Student: The target is an ACT domain-containing protein from Pseudonocardia. The site mixes greasy side chains, acidic groups and polar backbone, so how does an antibody satisfy all three at once?

The target sequence is: MSITADRPTTFSFPTTSGGPADIAARMPRRHTVVTGDGIDGVMQLATALQTCGRTLREFSVDVREGVAYSSVTCTMSMTPAEADEFESRMLALPGVLAVDPY

The starting antibody Fv is: VH: EVQLVESGGGLVQPGGSLRLSCAASGFYFQLFQMNWVRQAPGKGLEWVGEIGSALQSSTTHYAESVKGRFTISRDDSKNSLYLQMNSLKTEDTAVYYCARLQDPHVMISPDLTEDEPWGQGTTVTVSS VL: DIVMTQTPLSLSVTPGQPASISCKSSQSLVYSNGKTYLNWVLQKPGQSPQRLIYEVSNRDSGVPDRFSGSGSGTDFTLKISRVEAEDVGVYYCMQTLSPTTFGQGTKLEIK

Here is the predicted structure of the unmutated complex.
């Protein structure tokens, strides 16, 4: 049904766009993504990660009463180019305040 | 309106201690690395140290000239940054600024980074 | 620590004339994310420092377009196309990779 077409974003990894040096630099990369939308923002981020098609090696959520923001921390295998794209796409999601490429 | 206000400066003898405060308002203080920068009379700007956000586990780094004597801390519930200065020397005489400077390690939404606030400064004089 | 070297240390300029300040860093200011963390900061007389330019060439909001930044890697330049009386002060280049360091400052005066 067309009602689900109104969801703001879904995330999927692009095909690798870097050259051979980029592919050779693939490694586990950790990111923390910060949202100002509380649990609703966390669920949006979890949904985006679920649809990206990559295996999550680590996943944790930090939601605290009285704190203005919440965060999701995840680890996935990425090349530098993929990490740049992930960071840009996460920052483009509604309510995302910051991305820490740990 | 984004604002940083320093306080706690004064006259102190060599070997003494002083604690500076910086009150932040108008931005998500807890997301940002914060910095102390000083300026000795008639001299240029000198970085004193930094403290990361909670995302960076509030990790501190210091200029070699103050390491072991100065301690930076923050209280995100009060939007406040602190500088504890111990074993003060005459060469620590300066105007001390708190500042939010660019942090290459964290990508923050452009909407939140349009300003780069500096405080008005607070004067520390270390003299016999 | 990354050493930042400014030249000249002092400029005296007739209003309406151009000014140019050079900054050289002891190592590349390009971070692994591809960005170059070179800033220009102005301290007007009796005031706190204020950023003019970030990431080499981006003007902050409210900064006149007569200010322009350029450069790459280790060599950077701030240009003022037509100096005005309000431009008086000390200009610093600053890098924020870690630890943050400043150039020595360039004092701009009006003749």
């Amino acid at each position: 049904m067309s009602i689900t077409a109104d969801r703001p974003t879904t995330f999927s990894f692009p095909t690798t766009s870097g050259g051979p040096a980029d592919i050779a630099a693939r490694m586990p990369r950790r990111h923390t993504v910060v949202t100002g939308d509380g649990i609703d923002g966390v669920m949006q981020l979890a949904t985006a990660l679920q649809t990206c098609g990559r295996t999550l090696r680590e996943f944790s959520v930090d939601v605290r009463e009285g704190v203005a923001y919440s965060s999701v921390t995840c680890t996935m295998s990425m090349t530098p180019a993929e990490a740049d794209e992930f960071e840009s796409r996460m920052l483009a999601l509604p309510g995302v305040l910051a991305v820490d490429p740990y | 309106e984004v604002q940083l206000v320093e306080s706690g400066g004064g006259l102190v003898q060599p070997g003494g201690s002083l604690r500076l405060s910086c009150a932040a308002s108008g931005f998500y203080f807890q997301l940002f690395q914060m910095n102390w920068v000083r300026q000795a009379p008639g001299k240029g700007l000198e970085w004193v140290g930094e403290i990361g956000s909670a995302l960076q586990s509030s990790t501190t780094h210091y200029a070699e000239s103050v390491k072991g004597r100065f301690t930076i801390s923050r209280d995100d519930s009060k939007n406040s940054l602190y500088l504890q200065m111990n074993s003060l020397k005459t060469e620590d005489t300066a105007v001390y600024y708190c500042a939010r400077l660019q942090d290459p390690h964290v990508m923050i939404s452009p909407d939140l980074t349009e300003d780069e606030p500096w405080g008005q400064g607070t004067t520390v004089t270390v003299s016999s | 620590d990354i050493v930042m070297t400014q030249t000249p240390l002092s400029l005296s300029v007739t209003p309406g004339q151009p000014a140019s300040i050079s900054c050289k860093s002891s190592q590349s200011l390009v971070y692994s994310n591809g960005k170059t963390y070179l800033n220009w900061v102005l301290q007007k007389p009796g005031q706190s420092p204020q950023r003019l330019i970030y990431e080499v060439s981006n003007r902050d909001s409210g900064v006149p377009d007569r200010f322009s930044g350029s450069g790459s890697g280790t060599d950077f330049t701030l240009k003022i196309s037509r100096v005005e009386a309000e431009d008086v002060g000390v200009y610093y280049c600053m890098q924020t990779l870690s630890p943050t360091t400043f150039g020595q400052g360039t004092k701009l005066e009006i003749k």

Tutor: The structures and effects we discuss are all computed predictions, with no binding measurements behind them. H: and L: mark the binder's heavy and light chains, each numbered sequentially rather than by an antibody scheme, and unprefixed residues are the target's.

At the start, CDR-H3 lies along a target strand, with backbone hydrogen bonds from H:Met107 to Val99 and from H:Ser109 to Leu97. CDR-H1 rests against Tyr69 and Leu97, and CDR-H2 against Val34.

Student: Is the effect of H:Met107 to Pro with H:Ser109 to Ile on affinity positive, negative, or null?

Tutor: Negative, by prediction. The methionine lies against Glu87, Leu91 and Val99, and both original residues bond to the strand. The mutant cannot be placed reliably, so its contacts are unknown. Proline lacks a backbone NH and could disrupt the pairing, but either mutation might contribute.

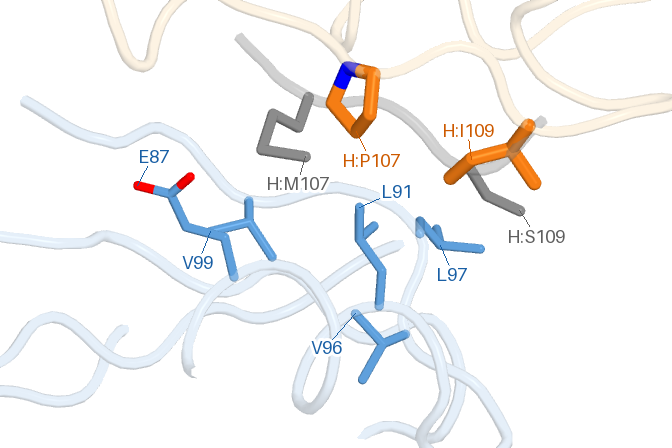
H:Met107 to Pro and H:Ser109 to Ile are laid onto the earlier pose, with old side chains gray, new ones orange, and target residues including Leu91, Leu97 and Val99 blue. In every panel, a dashed line is a polar contact in that particular model; the text follows the consensus of the predictions, so the two can differ.

Student: Does H:Val106 to Ala with H:Ile108 to Gln reduce the binder's affinity?

Tutor: Yes, predicted affinity seems to decrease. H:Val106 leans on Asp100, while H:Ile108 only grazes Leu91, Leu97 and Ala98. No dependable pose emerges afterward. Valine and isoleucine are beta-branched and favor an extended backbone, so replacing both may loosen this stretch.

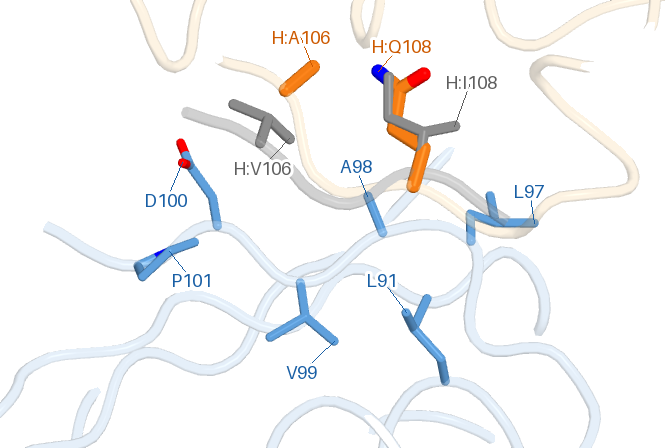
H:Val106 to Ala and H:Ile108 to Gln are shown with the target's Leu91, Leu97, Ala98 and Asp100.

Student: Does it bind better with H:Leu31 to Phe and H:Ile108 to Val?

Tutor: No, it is expected to bind worse. H:Leu31, in CDR-H1, touches Tyr69 and Leu97, but the mutant's placement is uncertain. A rigid ring might crowd that spot, or the shorter valine might support CDR-H3 less well. The pair cannot tell us which.

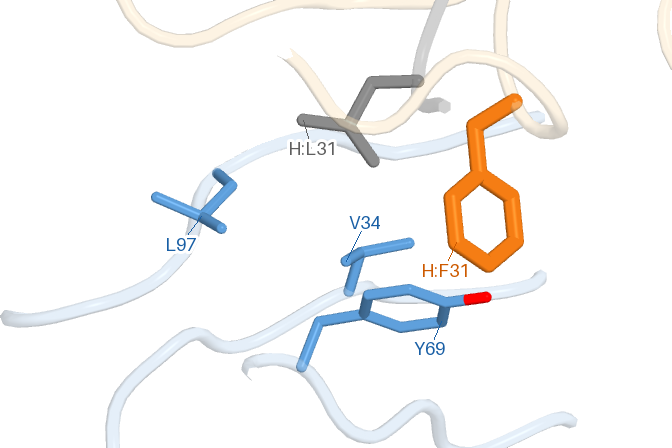
H:Leu31 to Phe is shown with the target's Val34, Tyr69 and Leu97.

Student: What about H:Met107 to Pro alone: positive, negative, or null?

Tutor: The computed effect is negative, again without a trustworthy pose. Proline is therefore enough to do harm. It probably disturbs the backbone pairing with Val99 and lacks methionine's reach toward Glu87 and Leu91 on the helix. The starting sequence remains the working design.

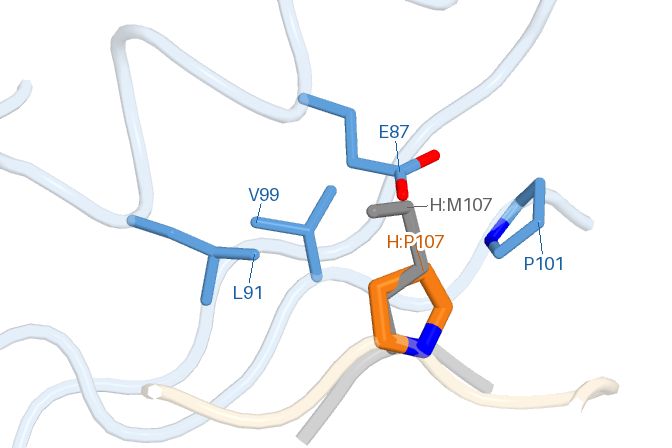
H:Met107 to Pro is shown with the target's Glu87, Leu91 and Val99.

Student: Does H:Met107 to Leu reduce affinity?

Tutor: No, modelled affinity seems to increase, and this becomes the working design. Leucine keeps the contacts with Glu87, Leu91 and Val99, along with the backbone bond. Since the partners are unchanged, the reason is an inference: a less flexible hydrophobic side chain may fill the same space while giving up less freedom.

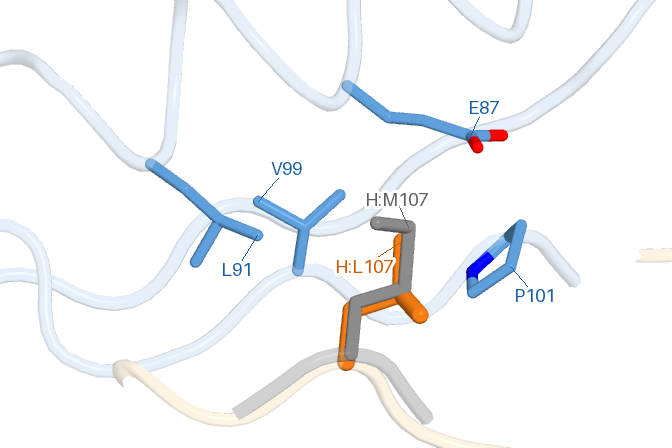
H:Met107 to Leu is shown with the target's Glu87, Leu91 and Val99.

Student: Does that design bind better with H:Val106 to Ile?

Tutor: Yes, better in the prediction, so we keep it. In the working design, valine only brushes Ala98, Val99 and Asp100. Isoleucine settles against Asp100, plausibly because it adds reach while preserving beta-branching. The gain comes despite H:Tyr28 losing its contact with Ala68.

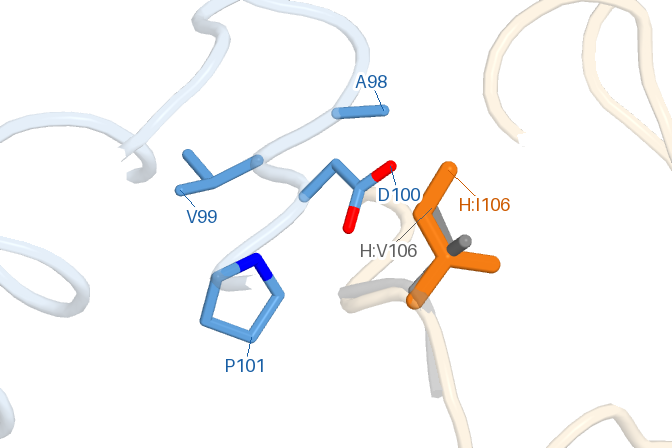
H:Val106 to Ile is shown with the target's Ala98, Val99 and Asp100.

Student: Is the effect of H:Leu107 to Gln with H:Ser109 to Tyr positive, negative, or null?

Tutor: Strongly negative, as computed, and neither is kept. Both positions pair with the target strand beforehand, and afterward the binder has no reliable placement. Glutamine would bring a polar amide against Leu91 and Val99, and tyrosine may be too bulky beside Leu97, but their effects are not separated.

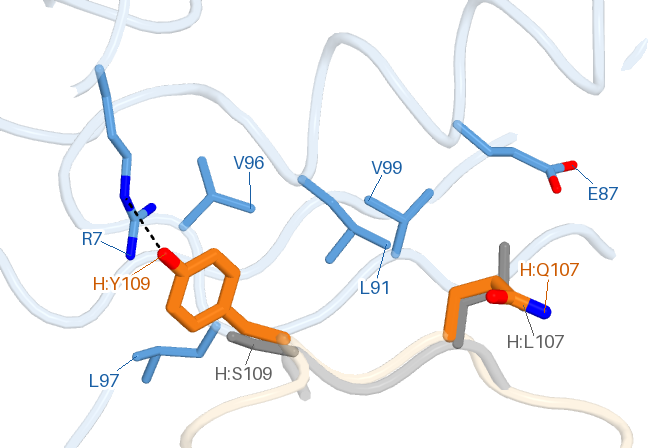
H:Leu107 to Gln and H:Ser109 to Tyr are shown with the target's Glu87, Leu91, Leu97 and Val99.

Student: Does H:Tyr28 to Met reduce affinity?

Tutor: No, predicted affinity seems steady. This CDR-H1 tyrosine rests on Leu97, and methionine keeps that contact while also reaching Ala68. The ring appears dispensable, yet the added contact brings no clear benefit. The working design retains tyrosine.

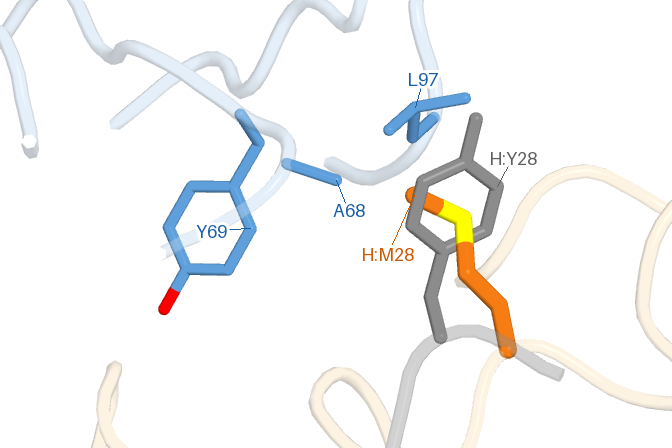
H:Tyr28 to Met is shown with the target's Ala68, Tyr69 and Leu97.

Student: Does it bind better with H:Ala54 to Thr and H:Ser109 to Lys?

Tutor: Yes, it is predicted to bind better, and both carry forward. Lysine preserves serine's backbone bond and packing with Leu97, and adds hydrogen bonds to the backbone of Leu93 and Val96. A long side chain ending in an amine suits the carbonyl oxygens of such a loop. In CDR-H2, threonine just grazes Tyr69, where alanine has no lasting contact. Lysine offers the clearer explanation, though no mutant isolates it.

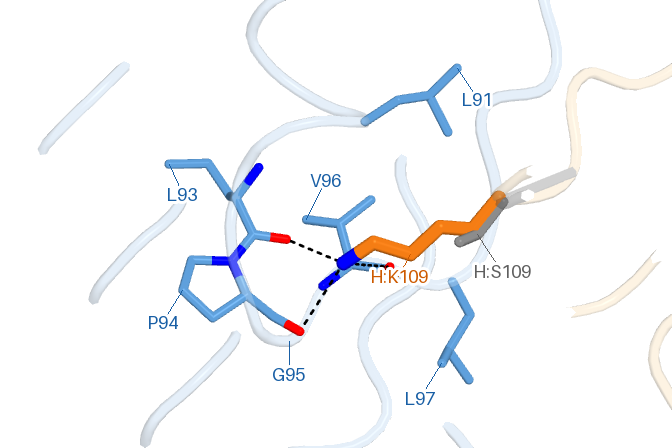
H:Ser109 to Lys is shown with the target's Leu93, Pro94, Val96 and Leu97.

Student: Is H:Ile106 to Lys positive, negative, or null for affinity?

Tutor: Negative by a large predicted margin, so isoleucine stays. It lies against Ala98 and Asp100, whereas lysine gives up Ala98 and forms a salt bridge with Asp100. Meanwhile H:Leu107 loses Leu91, and H:Leu55 shifts from Val34 to Thr32. The charge pair apparently fails to repay the disturbed packing.

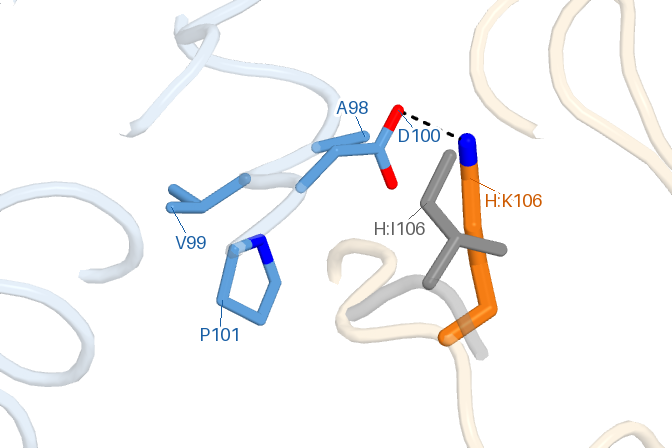
H:Ile106 to Lys is shown with the target's Ala98, Val99 and Asp100.

Student: Does H:Leu107 to Phe reduce affinity?

Tutor: Yes, computed affinity seems to fall sharply, and leucine stays. Phenylalanine retains Glu87, Leu91 and the backbone bond, but rests against Pro101 in place of Val99. The ring may be too large or flat to sit where leucine does, which suggests that shape matters as well as greasiness.

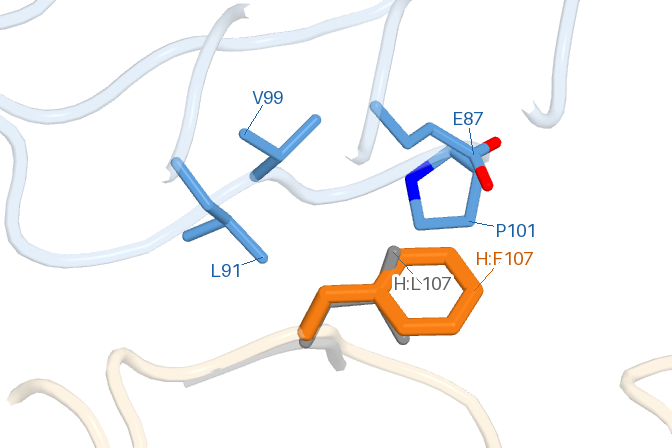
H:Leu107 to Phe is shown with the target's Glu87, Leu91, Val99 and Pro101.

Student: Does it bind better with H:Tyr28 to Met and H:Asp115 to Phe together?

Tutor: Yes, better as modelled, and both join the working design. Position H:28 touches Leu97 before and after, while H:115, in CDR-H3, has no lasting target contact either way. H:Gln30 loses Tyr69 and H:Leu31 loses Leu97, so the contacts do not explain the gain. Methionine's earlier neutral result hints at a role for phenylalanine, but comes from a different background.

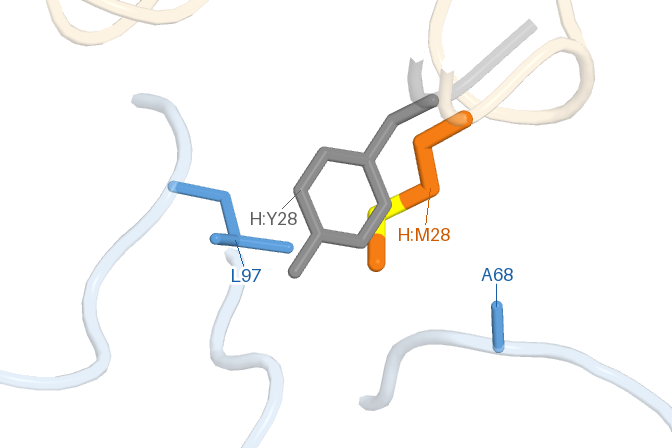
H:Tyr28 to Met is shown with the target's Ala68 and Leu97.

Student: Is the effect of H:Gly52 to Arg with H:Ser53 to Ala positive, negative, or null?

Tutor: Positive, in the prediction, and both are kept. Neither new CDR-H2 residue holds a target contact, and serine's faint touch on Tyr69 disappears. H:Gln30 regains Tyr69 and H:Leu31 regains Leu97, while H:Leu55 loses a backbone hydrogen bond to Tyr69. The loops may be settling differently, though neither mutation can be credited alone.

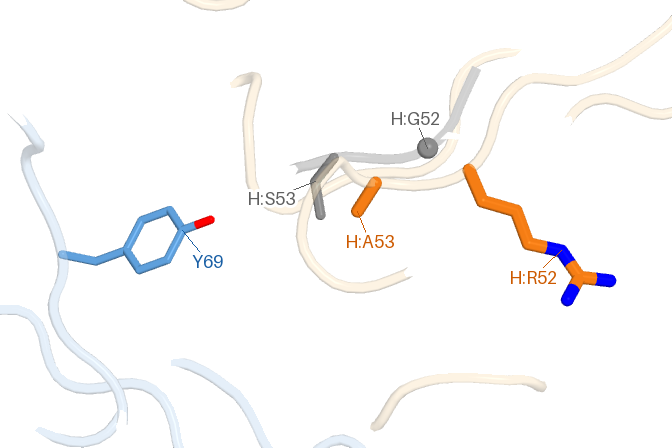
H:Gly52 to Arg and H:Ser53 to Ala are shown with the target's Tyr69.

Student: Does H:Leu107 to Lys with L:Thr100 to Pro reduce affinity?

Tutor: Yes, predicted affinity seems to drop steeply, and neither is kept. Lysine forms salt bridges with Asp84 and Glu87 and retains Leu91 and the backbone bond, but loses leucine's packing against Val99. Holding a charge beside hydrophobic residues may be costly. Position L:100, in CDR-L3, has no lasting target contact with either residue, although proline could act indirectly.

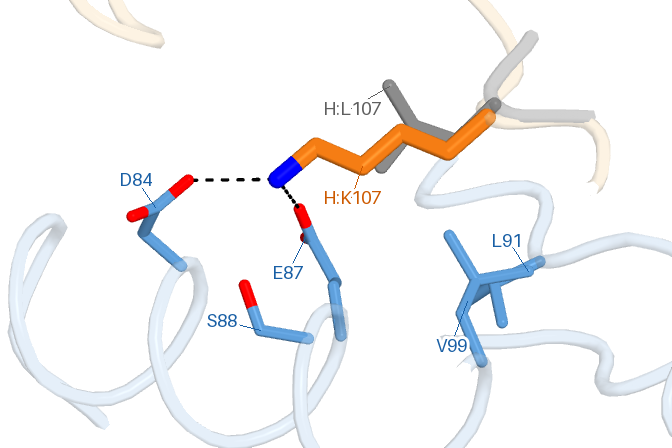
H:Leu107 to Lys is shown with the target's Asp84, Glu87, Leu91 and Val99.

Student: Which design comes out best overall?

Tutor: The one carrying H:Tyr28 to Met, H:Gly52 to Arg, H:Ser53 to Ala, H:Ala54 to Thr, H:Val106 to Ile, H:Met107 to Leu, H:Ser109 to Lys and H:Asp115 to Phe. It is predicted to bind far better than the start, and its interface is modelled with confidence.

Its sequence is: VH: EVQLVESGGGLVQPGGSLRLSCAASGFMFQLFQMNWVRQAPGKGLEWVGEIRATLQSSTTHYAESVKGRFTISRDDSKNSLYLQMNSLKTEDTAVYYCARLQDPHILIKPDLTEFEPWGQGTTVTVSS VL: DIVMTQTPLSLSVTPGQPASISCKSSQSLVYSNGKTYLNWVLQKPGQSPQRLIYEVSNRDSGVPDRFSGSGSGTDFTLKISRVEAEDVGVYYCMQTLSPTTFGQGTKLEIK

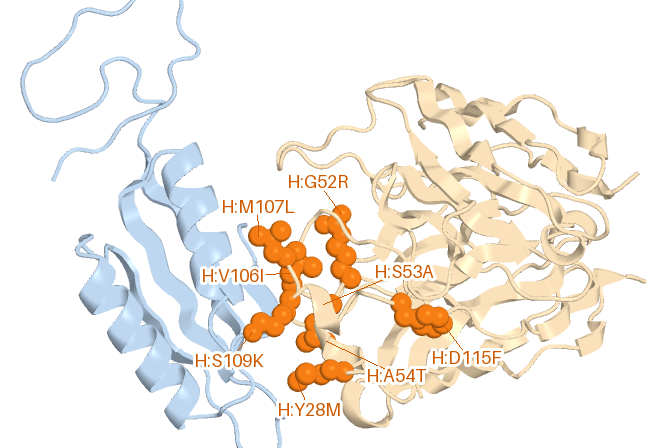
The whole final complex is shown with the target pale blue, the binder pale orange, and side chains that differ from the start as orange spheres.

Student: So what does this target want from a binder?

Tutor: The predictions favor a CDR-H3 whose backbone pairs with the target's Leu97 and Val99. Among the residues tried, they prefer isoleucine at H:106, against Ala98 and Asp100, and leucine at H:107, against Glu87, Leu91 and Val99. At H:109, the favored design has lysine donating hydrogen bonds to the backbone of Leu93, Pro94 and Val96. Around that core, hydrophobic H:Met28, H:Leu31 and H:Leu112 gather on Leu97, H:Leu55 covers Val34, and H:Gln30 meets Tyr69.

They disfavor proline or phenylalanine at H:107 and lysine at H:106. Paired mutations also caution, less conclusively, against polar side chains at H:107, isoleucine or tyrosine at H:109, and replacing H:Ile108. Above all, they favor preserving snug aliphatic packing over trading it for salt bridges to the nearby acids.